An arginine on a short loop between two helices stood at the center of the binding site on the target, a ribbon-helix-helix domain-containing protein from Burkholderiales. The starting binder was an antibody Fv, with its heavy chain (HC) and light chain (LC) each numbered sequentially. All structures and outcomes were computed, and none has been tested by experiment.

Target: MCEIFIRANAQSYACESRSMRLHGVATSVRLESLFWRVLEDIAARDGMRVAQLIERLYDELVEYRGEAANFTSFLRVCCLRYQMLRADGRISADPGTRVRSLDAADVFEGLAEDLYDPRPLHAAA

Starting design: VH: QVQLQQWGAGLLKPSETLSLTCGVYGESYDRFYLSWVRQPPGKRLEWIGEINFLGETYYHPSLKSRVTISLDMSKNQFSLNLTSVTAADTAVYFCARGRLGPDPEVGPWGQGTLVTVSS VL: DIQMTQSPSFVSASVGDRVTITCRASQGIGKLFAWYQQKPGKAPKLVIYAASRLQSGVPSRFSGSGSGTEFTLTISSLQPEDFATYYCQHNLWDLSFGQGTKLEIK

Modelled complex:
Amino acid sequence: MCEIFIRANAQSYACESRSMRLHGVATSVRLESLFWRVLEDIAARDGMRVAQLIERLYDELVEYRGEAANFTSFLRVCCLRYQMLRADGRISADPGTRVRSLDAADVFEGLAEDLYDPRPLHAAA
Amino acid sequence: QVQLQQWGAGLLKPSETLSLTCGVYGESYDRFYLSWVRQPPGKRLEWIGEINFLGETYYHPSLKSRVTISLDMSKNQFSLNLTSVTAADTAVYFCARGRLGPDPEVGPWGQGTLVTVSS
Amino acid sequence: DIQMTQSPSFVSASVGDRVTITCRASQGIGKLFAWYQQKPGKAPKLVIYAASRLQSGVPSRFSGSGSGTEFTLTISSLQPEDFATYYCQHNLWDLSFGQGTKLEIK
Repeated sequence: MCEIFIRANAQSYACESRSMRLHGVATSVRLESLFWRVLEDIAARDGMRVAQLIERLYDELVEYRGEAANFTSFLRVCCLRYQMLRADGRISADPGTRVRSLDAADVFEGLAEDLYDPRPLHAAA
Repeated sequence: QVQLQQWGAGLLKPSETLSLTCGVYGESYDRFYLSWVRQPPGKRLEWIGEINFLGETYYHPSLKSRVTISLDMSKNQFSLNLTSVTAADTAVYFCARGRLGPDPEVGPWGQGTLVTVSS
Repeated sequence: DIQMTQSPSFVSASVGDRVTITCRASQGIGKLFAWYQQKPGKAPKLVIYAASRLQSGVPSRFSGSGSGTEFTLTISSLQPEDFATYYCQHNLWDLSFGQGTKLEIK
């Protein structure tokens, strides 16, 4: 039952800390290595280094919600959400399609609201 | 198998604009960035900036006001312009390609161009 | 901006020696770290990426270790062709390099 889980490379869940510039402040972000790899894949798809992606996500989250509470938890959820959307075919398998170019209304069509906030970006402000 | 070749003027007077071009020969640009790095004589390598395959640029903060990097996809070339040069800009300039994503690496590099800013 | 500091600045060693070079980052960079070899008049050549992974075509006598803020390059048995300057580098936001370590043959 658990072989596909317990045979995971132990380094995949070893934590790494990286310094980020969040609103110009050096802040340590600590995530398991596997989450770093997923974030790096997301960033590369959009032509960015992971630090650039994370700094942009921080700014966008603050703009949308007024704050970035639980930011590392937010990043882990982004990784899982990205993989779920890819598995469901809601994000193109084409690596040339930028995540930033996706239409949220199309991507979220038919999904439960408990998974996604239905408010558009400008309405949240 | 990607190869980079670079060219441009190597002797400048103070206040002139440094202009270098790098030709990229080979495979796809997907998930890559193209960088300029310089090395003053006897000194460390200094990153100048980069451009990704989407045309977005990132520059070292100390050079941001003077640097422009451009990409011409039709010619597979990218360029460096550095304005208002001084003797401190004397260096060997390299272009390089970097890989984005998990396990990033940098290479190949261009052959290097010595740029001398006269006094 | 992350400062990369190498030590030592110079190493004088004989063929066959084991050589160790260290690099410190002023802030945590995880494993977004590389070692480069540069010979006079040439472009830098990647030796180690992701802190510990050997670049294709680089001899197995080269090894790298470290994570976070401290990193090490080891050459287990120095060869004549290893005479060069070595640079550490992070690629978190940009490509910042250390000041270099010149490896000379006695």

Binder residues are marked HC or LC, and unmarked residues belong to the target. In the starting model, the central arginine, Arg49, was held by HC Tyr33, Glu50 and Leu100 and by the backbone of LC CDR3. The HC also covered the helix from Arg37 to Asp46 and reached Arg98 and Arg100, while the LC lay along the strand from Glu16 to Arg21. Each design was compared with the parent, the best design up to that point, initially the starting Fv.

HC Gly101His/LC Trp93Asp was computed to be strongly unfavorable, and no reliable complex emerged. The tryptophan had rested against Met20, Arg21 and Ala51 and hydrogen-bonded to Glu55 and, through the backbone, Arg49. Aspartate could hardly cover that surface, and histidine added bulk where glycine had skimmed Glu40 and Ala44. Either change could have been responsible.

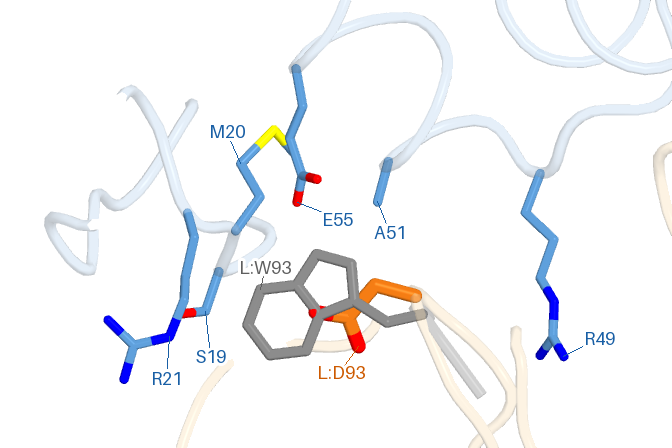
LC Trp93Asp near Met20, Arg21, Ala51 and Glu55, with the old side chain in gray, the new in orange and target residues in blue. These views use one predicted model apiece and draw its polar contacts as dashes; a bond that most other predictions lack is treated as absent in the text.

For LC Asn91Asp/Asp94Gly, the computed outcome was neutral, and the parent was kept. LC Asp91 preserved the backbone hydrogen bond to Arg49 and added a salt bridge, while LC position 94 remained peripheral. However, LC Leu92 lost Arg18 and LC Trp93 lost its bond to Arg49, perhaps offsetting the new charge pair.

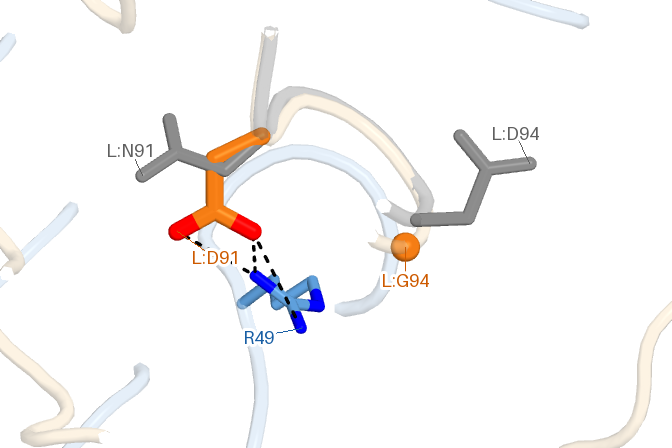
LC Asn91Asp/Asp94Gly beside Arg49.

HC Arg31Glu/LC Asn91Gln was computed to be highly unfavorable, leaving the binding mode unresolved. The arginine in HC CDR1 had formed a salt bridge with Asp41 and leaned on Ala44 and Pro95, so glutamate would have faced a like charge. The longer glutamine may also have disturbed the LC backbone at Arg49.

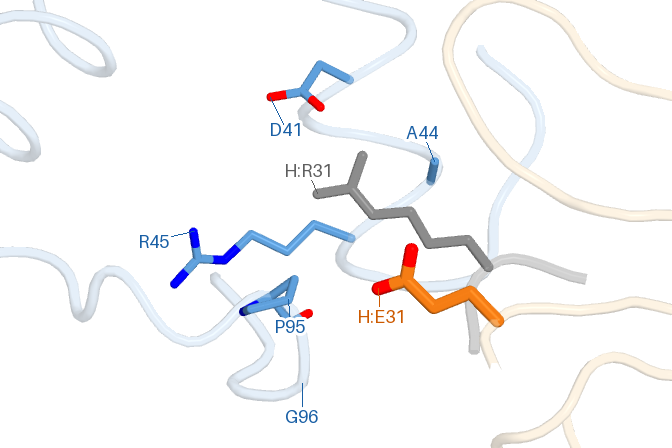
HC Arg31Glu, overlaid on the parent's pose, near Asp41, Ala44, Arg45 and Pro95.

LC Asp94Asn made no appreciable computed difference and was not retained at this stage. Both side chains only grazed Arg49, suggesting that the negative charge contributed little. The neighboring LC Trp93 lost its hydrogen bonds to Arg49 and Glu55 without evident cost.

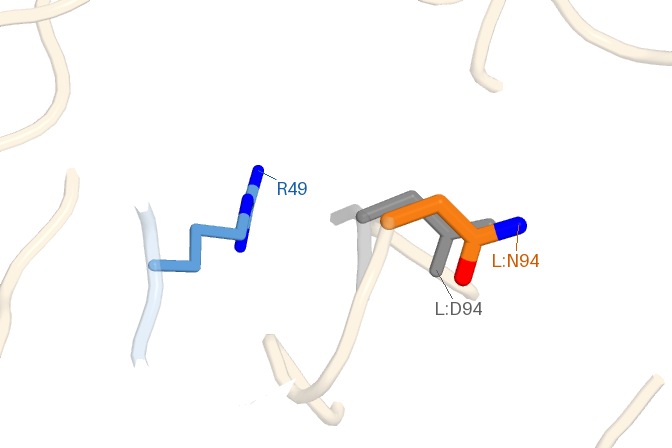
LC Asp94Asn beside Arg49.

The pair HC Leu100Pro/LC Trp93Ala was computed to be very unfavorable and gave no dependable model. Leucine in HC CDR3 had covered Ala44, Gly47 and Arg49, and proline would have shortened that reach and constrained the loop. Alanine removed the indole from the Met20 and Arg21 surface. The loss of hydrophobic cover was a plausible cause, although it could not be assigned to one chain.

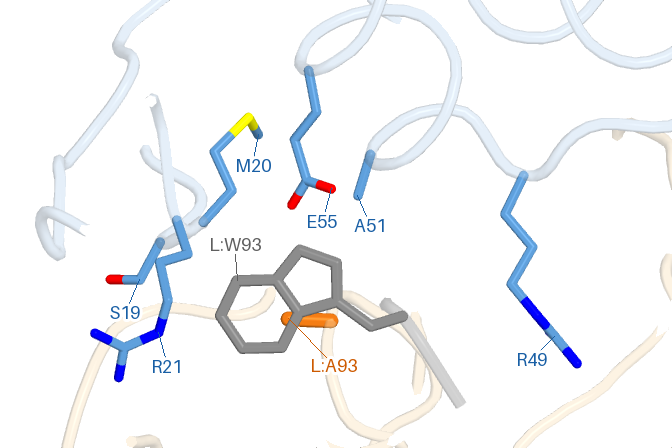
LC Trp93Ala near Met20, Arg21, Ala51 and Glu55.

HC Asn52Ser was computed to be strongly unfavorable, with no credible placement of the Fv. This CDR2 asparagine had sat against Gly47 and hydrogen-bonded to its backbone. Serine is also polar but shorter, and the result suggested that the bond depended on the reach and geometry of the amide.

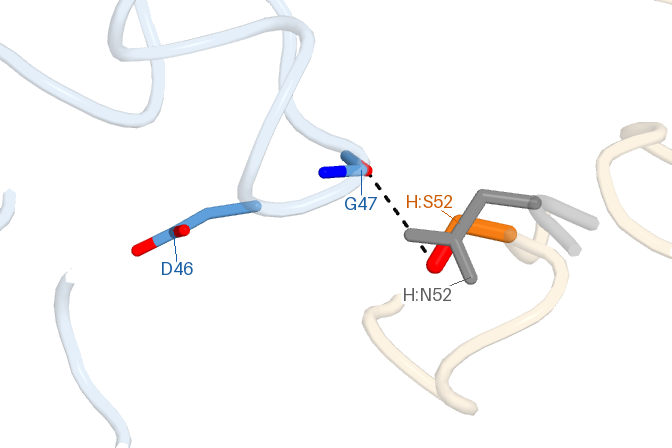
HC Asn52Ser beside Asp46 and Gly47.

With LC Asp94Val, the computed outcome was again neutral, and the parent stood. Valine lay at the fringe of Arg49, as aspartate had. LC Trp93 lost its bond to Glu55 and HC Arg31 came near the like-charged Arg45, but LC position 94 itself appeared indifferent to polarity.

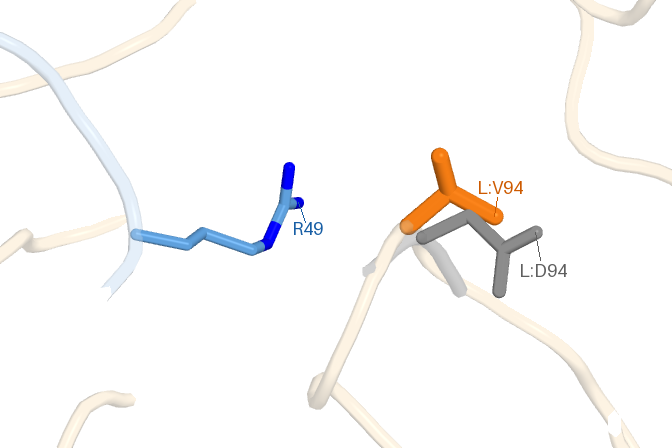
LC Asp94Val beside Arg49.

HC Tyr58Asn/LC Leu92Gly was computed to be markedly unfavorable, and the complex could not be modelled with confidence. The tyrosine had contacted Gln52, and the leucine had spanned Arg18 and Ala51. Glycine removed that nonpolar link between strand and helix and may have loosened LC CDR3, though its effect was not separated from that of the asparagine.

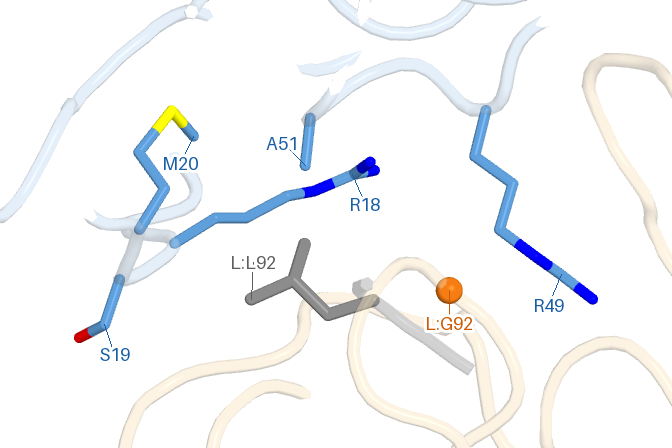
LC Leu92Gly near Arg18, Met20 and Ala51.

For LC Leu95Gln, the result was computed to be strongly unfavorable, with no convincing bound arrangement. The leucine had made only glancing contact with Arg49, so its contacts did not explain the loss. This part of LC CDR3 commonly abuts the HC, and a polar side chain may have unsettled the floor of the arginine pocket.

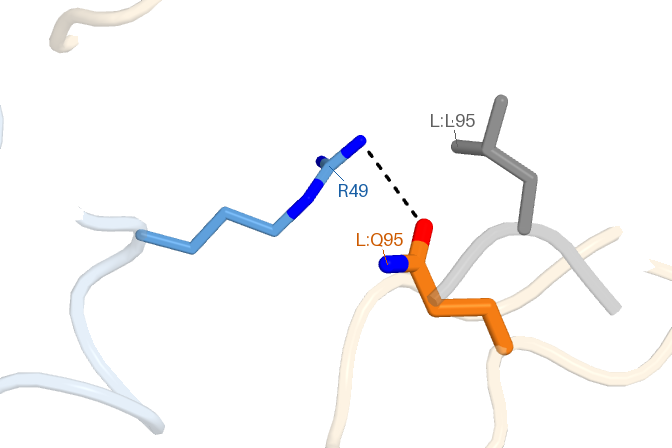
LC Leu95Gln beside Arg49.

HC Leu54Gly was computed to be neutral and was set aside. Leucine had lain against Asp46 and Arg98, whereas glycine scarcely reached Arg98. HC Glu56 gained salt bridges with Arg56 and Arg98, and LC Leu95 settled onto Arg49, possibly compensating. Meanwhile, the LC CDR3 backbone bonds to Arg49 and the contact of LC Leu92 with Arg18 were lost.

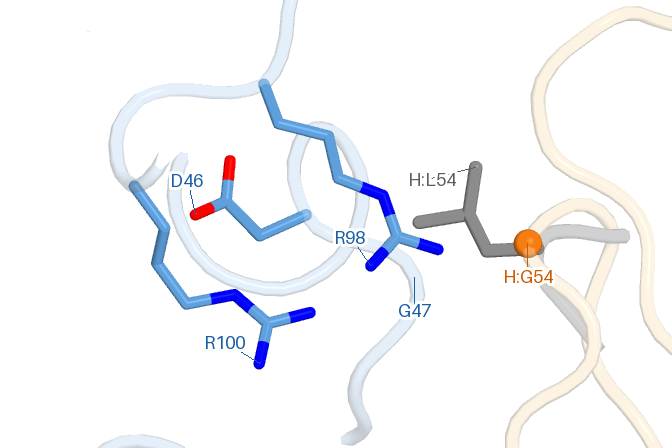
HC Leu54Gly near Asp46, Arg98 and Arg100.

HC Tyr58Gln was computed to be favorable, and this design became the parent. The ring had pressed against Gln52, while glutamine only brushed Gln52 and Arg49. No new bond accounted for the gain. A flexible polar side chain may have suited this polar edge better than a ring, although the earlier asparagine, never tested alone, could not confirm it.

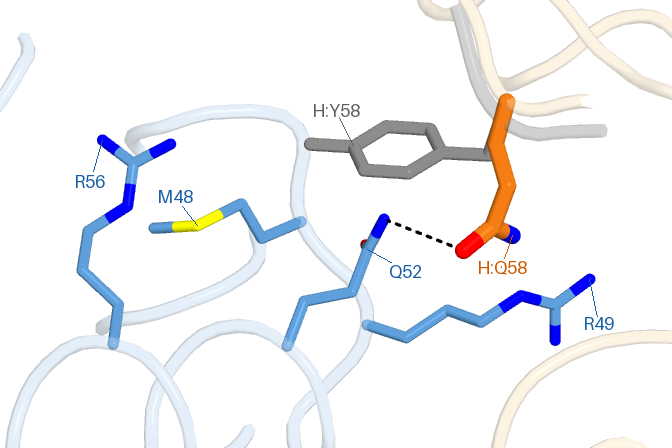
HC Tyr58Gln near Arg49, Gln52 and Arg56.

On this parent, HC Arg31Ile/LC Gly28Gln was computed to be highly unfavorable and yielded no trustworthy complex. The arginine had been lying along Ala44, Arg45 and Pro95, a surface that a shorter, branched side chain might not span. The glycine had paired backbone to backbone with Ser19, and glutamine could have restricted the conformation needed for that pairing.

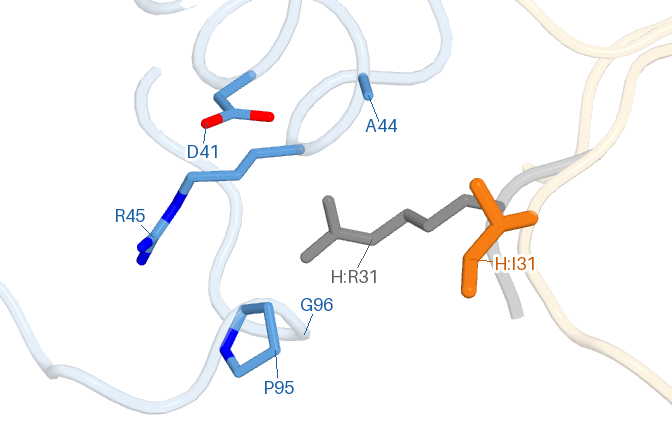
HC Arg31Ile, overlaid on the parent's pose, near Asp41, Ala44, Arg45 and Pro95.

HC Asn52Arg/LC Gly30Arg was likewise computed to be very unfavorable, with the binding mode left uncertain. Both original residues had recognized target backbone, the asparagine at Gly47 and the glycine at Ser17. Long cationic side chains probably fitted poorly at such close approaches. The result agreed with HC Asn52Ser but did not show what the LC replacement would do alone.

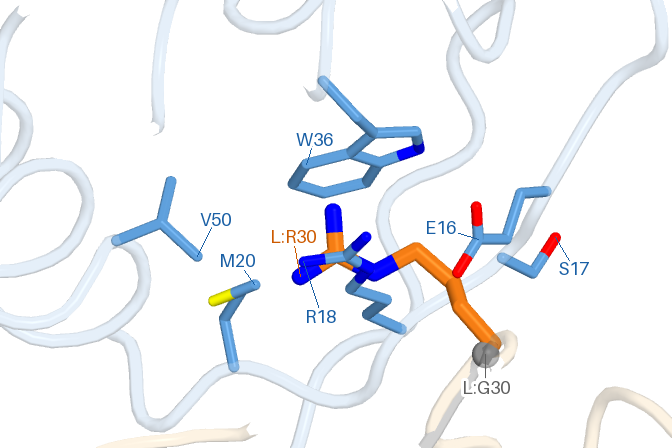
LC Gly30Arg, overlaid on the parent's pose, near Glu16, Ser17 and Arg18.

The computed effect of HC Glu50Asp/Leu54Gln was neutral, so neither replacement was kept. The shorter acid still formed a salt bridge with Arg49. Glutamine gave up leucine's contact with Asp46 but stayed against Arg98 and hydrogen-bonded to it and to Arg100. The loss of the backbone bonds from LC Asn91 and Trp93 to Arg49 may have cancelled any benefit.

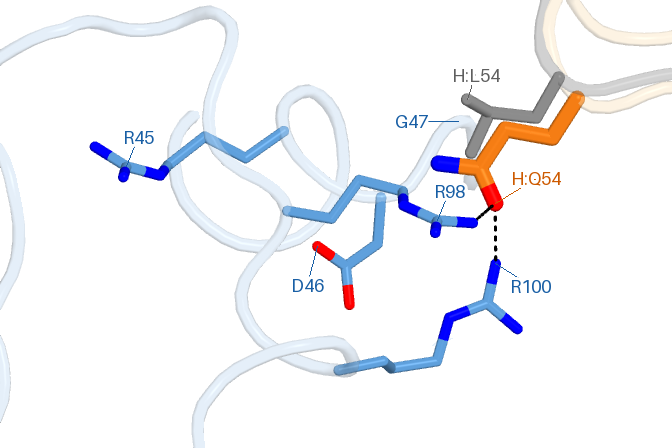
HC Leu54Gln near Asp46, Arg98 and Arg100.

HC Leu54Tyr/LC Asp94Asn was computed to be favorable, and both replacements passed into the parent. Tyrosine kept the contacts with Asp46 and Arg98, extended over Gly47 and hydrogen-bonded to the backbone of Arg45. HC Glu56 gained a salt bridge with Arg98, and LC Asn91 gained a hydrogen bond to Arg49. LC Asn94 remained marginal and had been neutral alone in an earlier parent, making tyrosine the likelier contributor. Its broad ring may have filled space that leucine, glycine and glutamine left open.

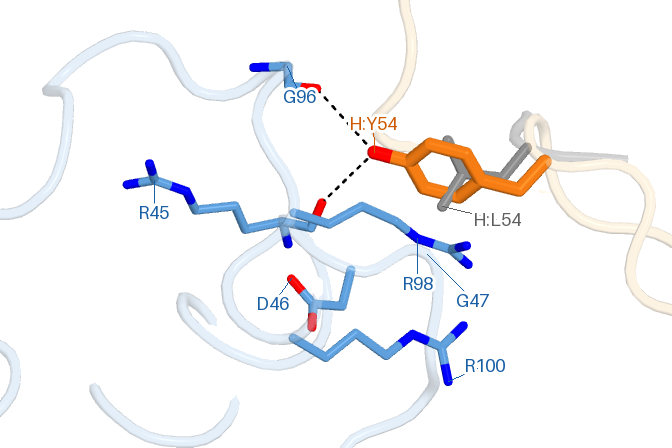
HC Leu54Tyr near Arg45, Asp46, Gly47 and Arg98.

HC Phe53Ile/LC Lys31Asn was computed to be favorable and supplied the next parent. HC position 53 had no persistent target contact either in the parent or after replacement. LC Asn31 kept the backbone hydrogen bond to Glu16 and added a bond to Arg18, while HC Tyr54 lost its bond to Arg45. A neutral amide plausibly suited the vicinity of Arg18 better than lysine, but neither replacement was examined separately.

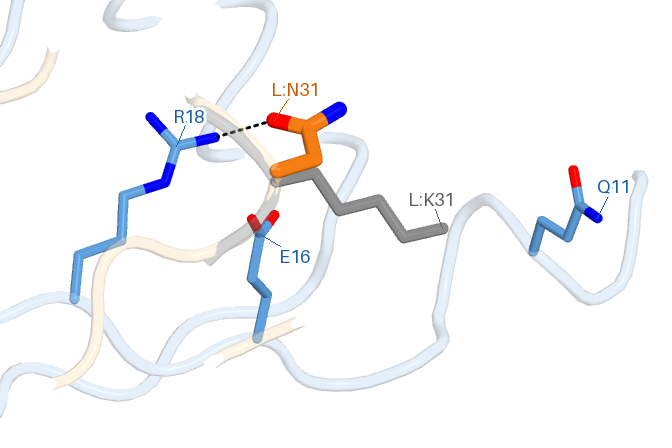
LC Lys31Asn near Gln11, Glu16 and Arg18.

LC Ile29Phe was computed to be strongly unfavorable and was discarded. Both side chains made only slight contact with Ser17 and Arg18. LC Trp93 lost a hydrogen bond to the Ser19 backbone, and HC Tyr54 regained its bond to Arg45, an exchange that hardly explained so large a decline. This position usually points inward to anchor LC CDR1, so the ring may have strained the loop facing the target strand.

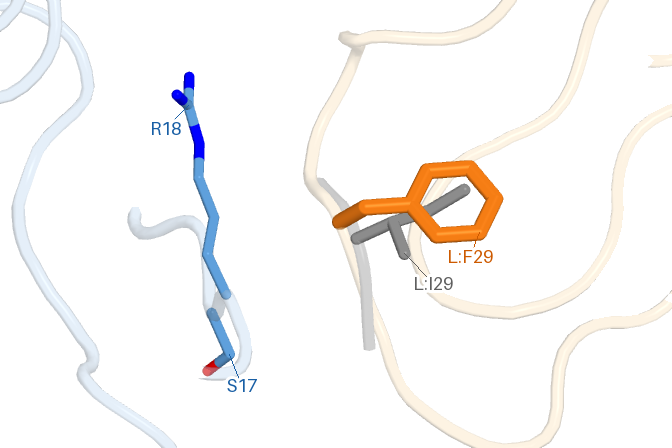
LC Ile29Phe beside Ser17 and Arg18.

The best design overall carried HC Phe53Ile/Leu54Tyr/Tyr58Gln and LC Lys31Asn/Asp94Asn. It was computed to be far more favorable than the starting Fv, and its interface was predicted with confidence.

Final design: VH: QVQLQQWGAGLLKPSETLSLTCGVYGESYDRFYLSWVRQPPGKRLEWIGEINIYGETQYHPSLKSRVTISLDMSKNQFSLNLTSVTAADTAVYFCARGRLGPDPEVGPWGQGTLVTVSS VL: DIQMTQSPSFVSASVGDRVTITCRASQGIGNLFAWYQQKPGKAPKLVIYAASRLQSGVPSRFSGSGSGTEFTLTISSLQPEDFATYYCQHNLWNLSFGQGTKLEIK

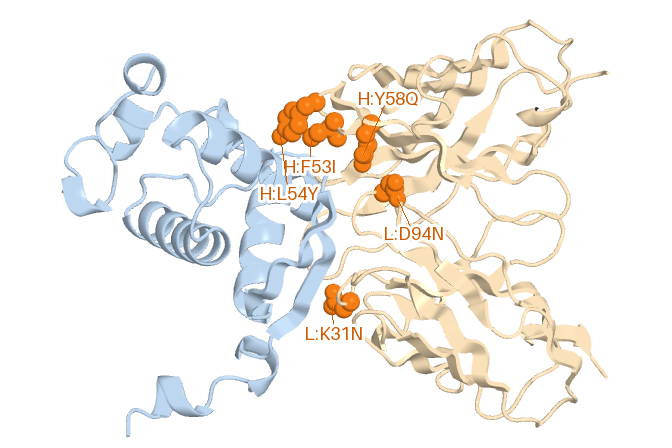
The final complex, with the target in pale blue, the binder in pale orange and the side chains that differ from the start as orange spheres.

Taken together, the predictions favored a binder that enclosed Arg49 with an acid at HC position 50, tyrosine at HC 33, leucine at HC 100 and a short hydrogen-bonding residue at LC 91. Beside this pocket, they favored asparagine at HC 52 for the Gly47 backbone, tyrosine at HC 54 over Asp46 and Arg98, and glutamine rather than tyrosine at HC 58. Complementary charges lined the HC side of the final model, with HC Arg31 meeting Asp41, HC Asp103 meeting Arg37, and HC Glu56 meeting Arg98 and Arg100.

Along the target strand, the preferred design kept glycines at LC 28 and 30, an amide at LC 31, and the large nonpolar side chains of LC Leu92 and Trp93, although the evidence for these came from paired replacements. LC position 94 tolerated every residue tried. The clearest changes to avoid were shortening HC Asn52 to serine, making LC Leu95 polar and enlarging LC Ile29 to an aromatic ring. The leucine and isoleucine made little contact with the target, suggesting that predicted binding depended on the residues supporting the loops as well as on those facing the site.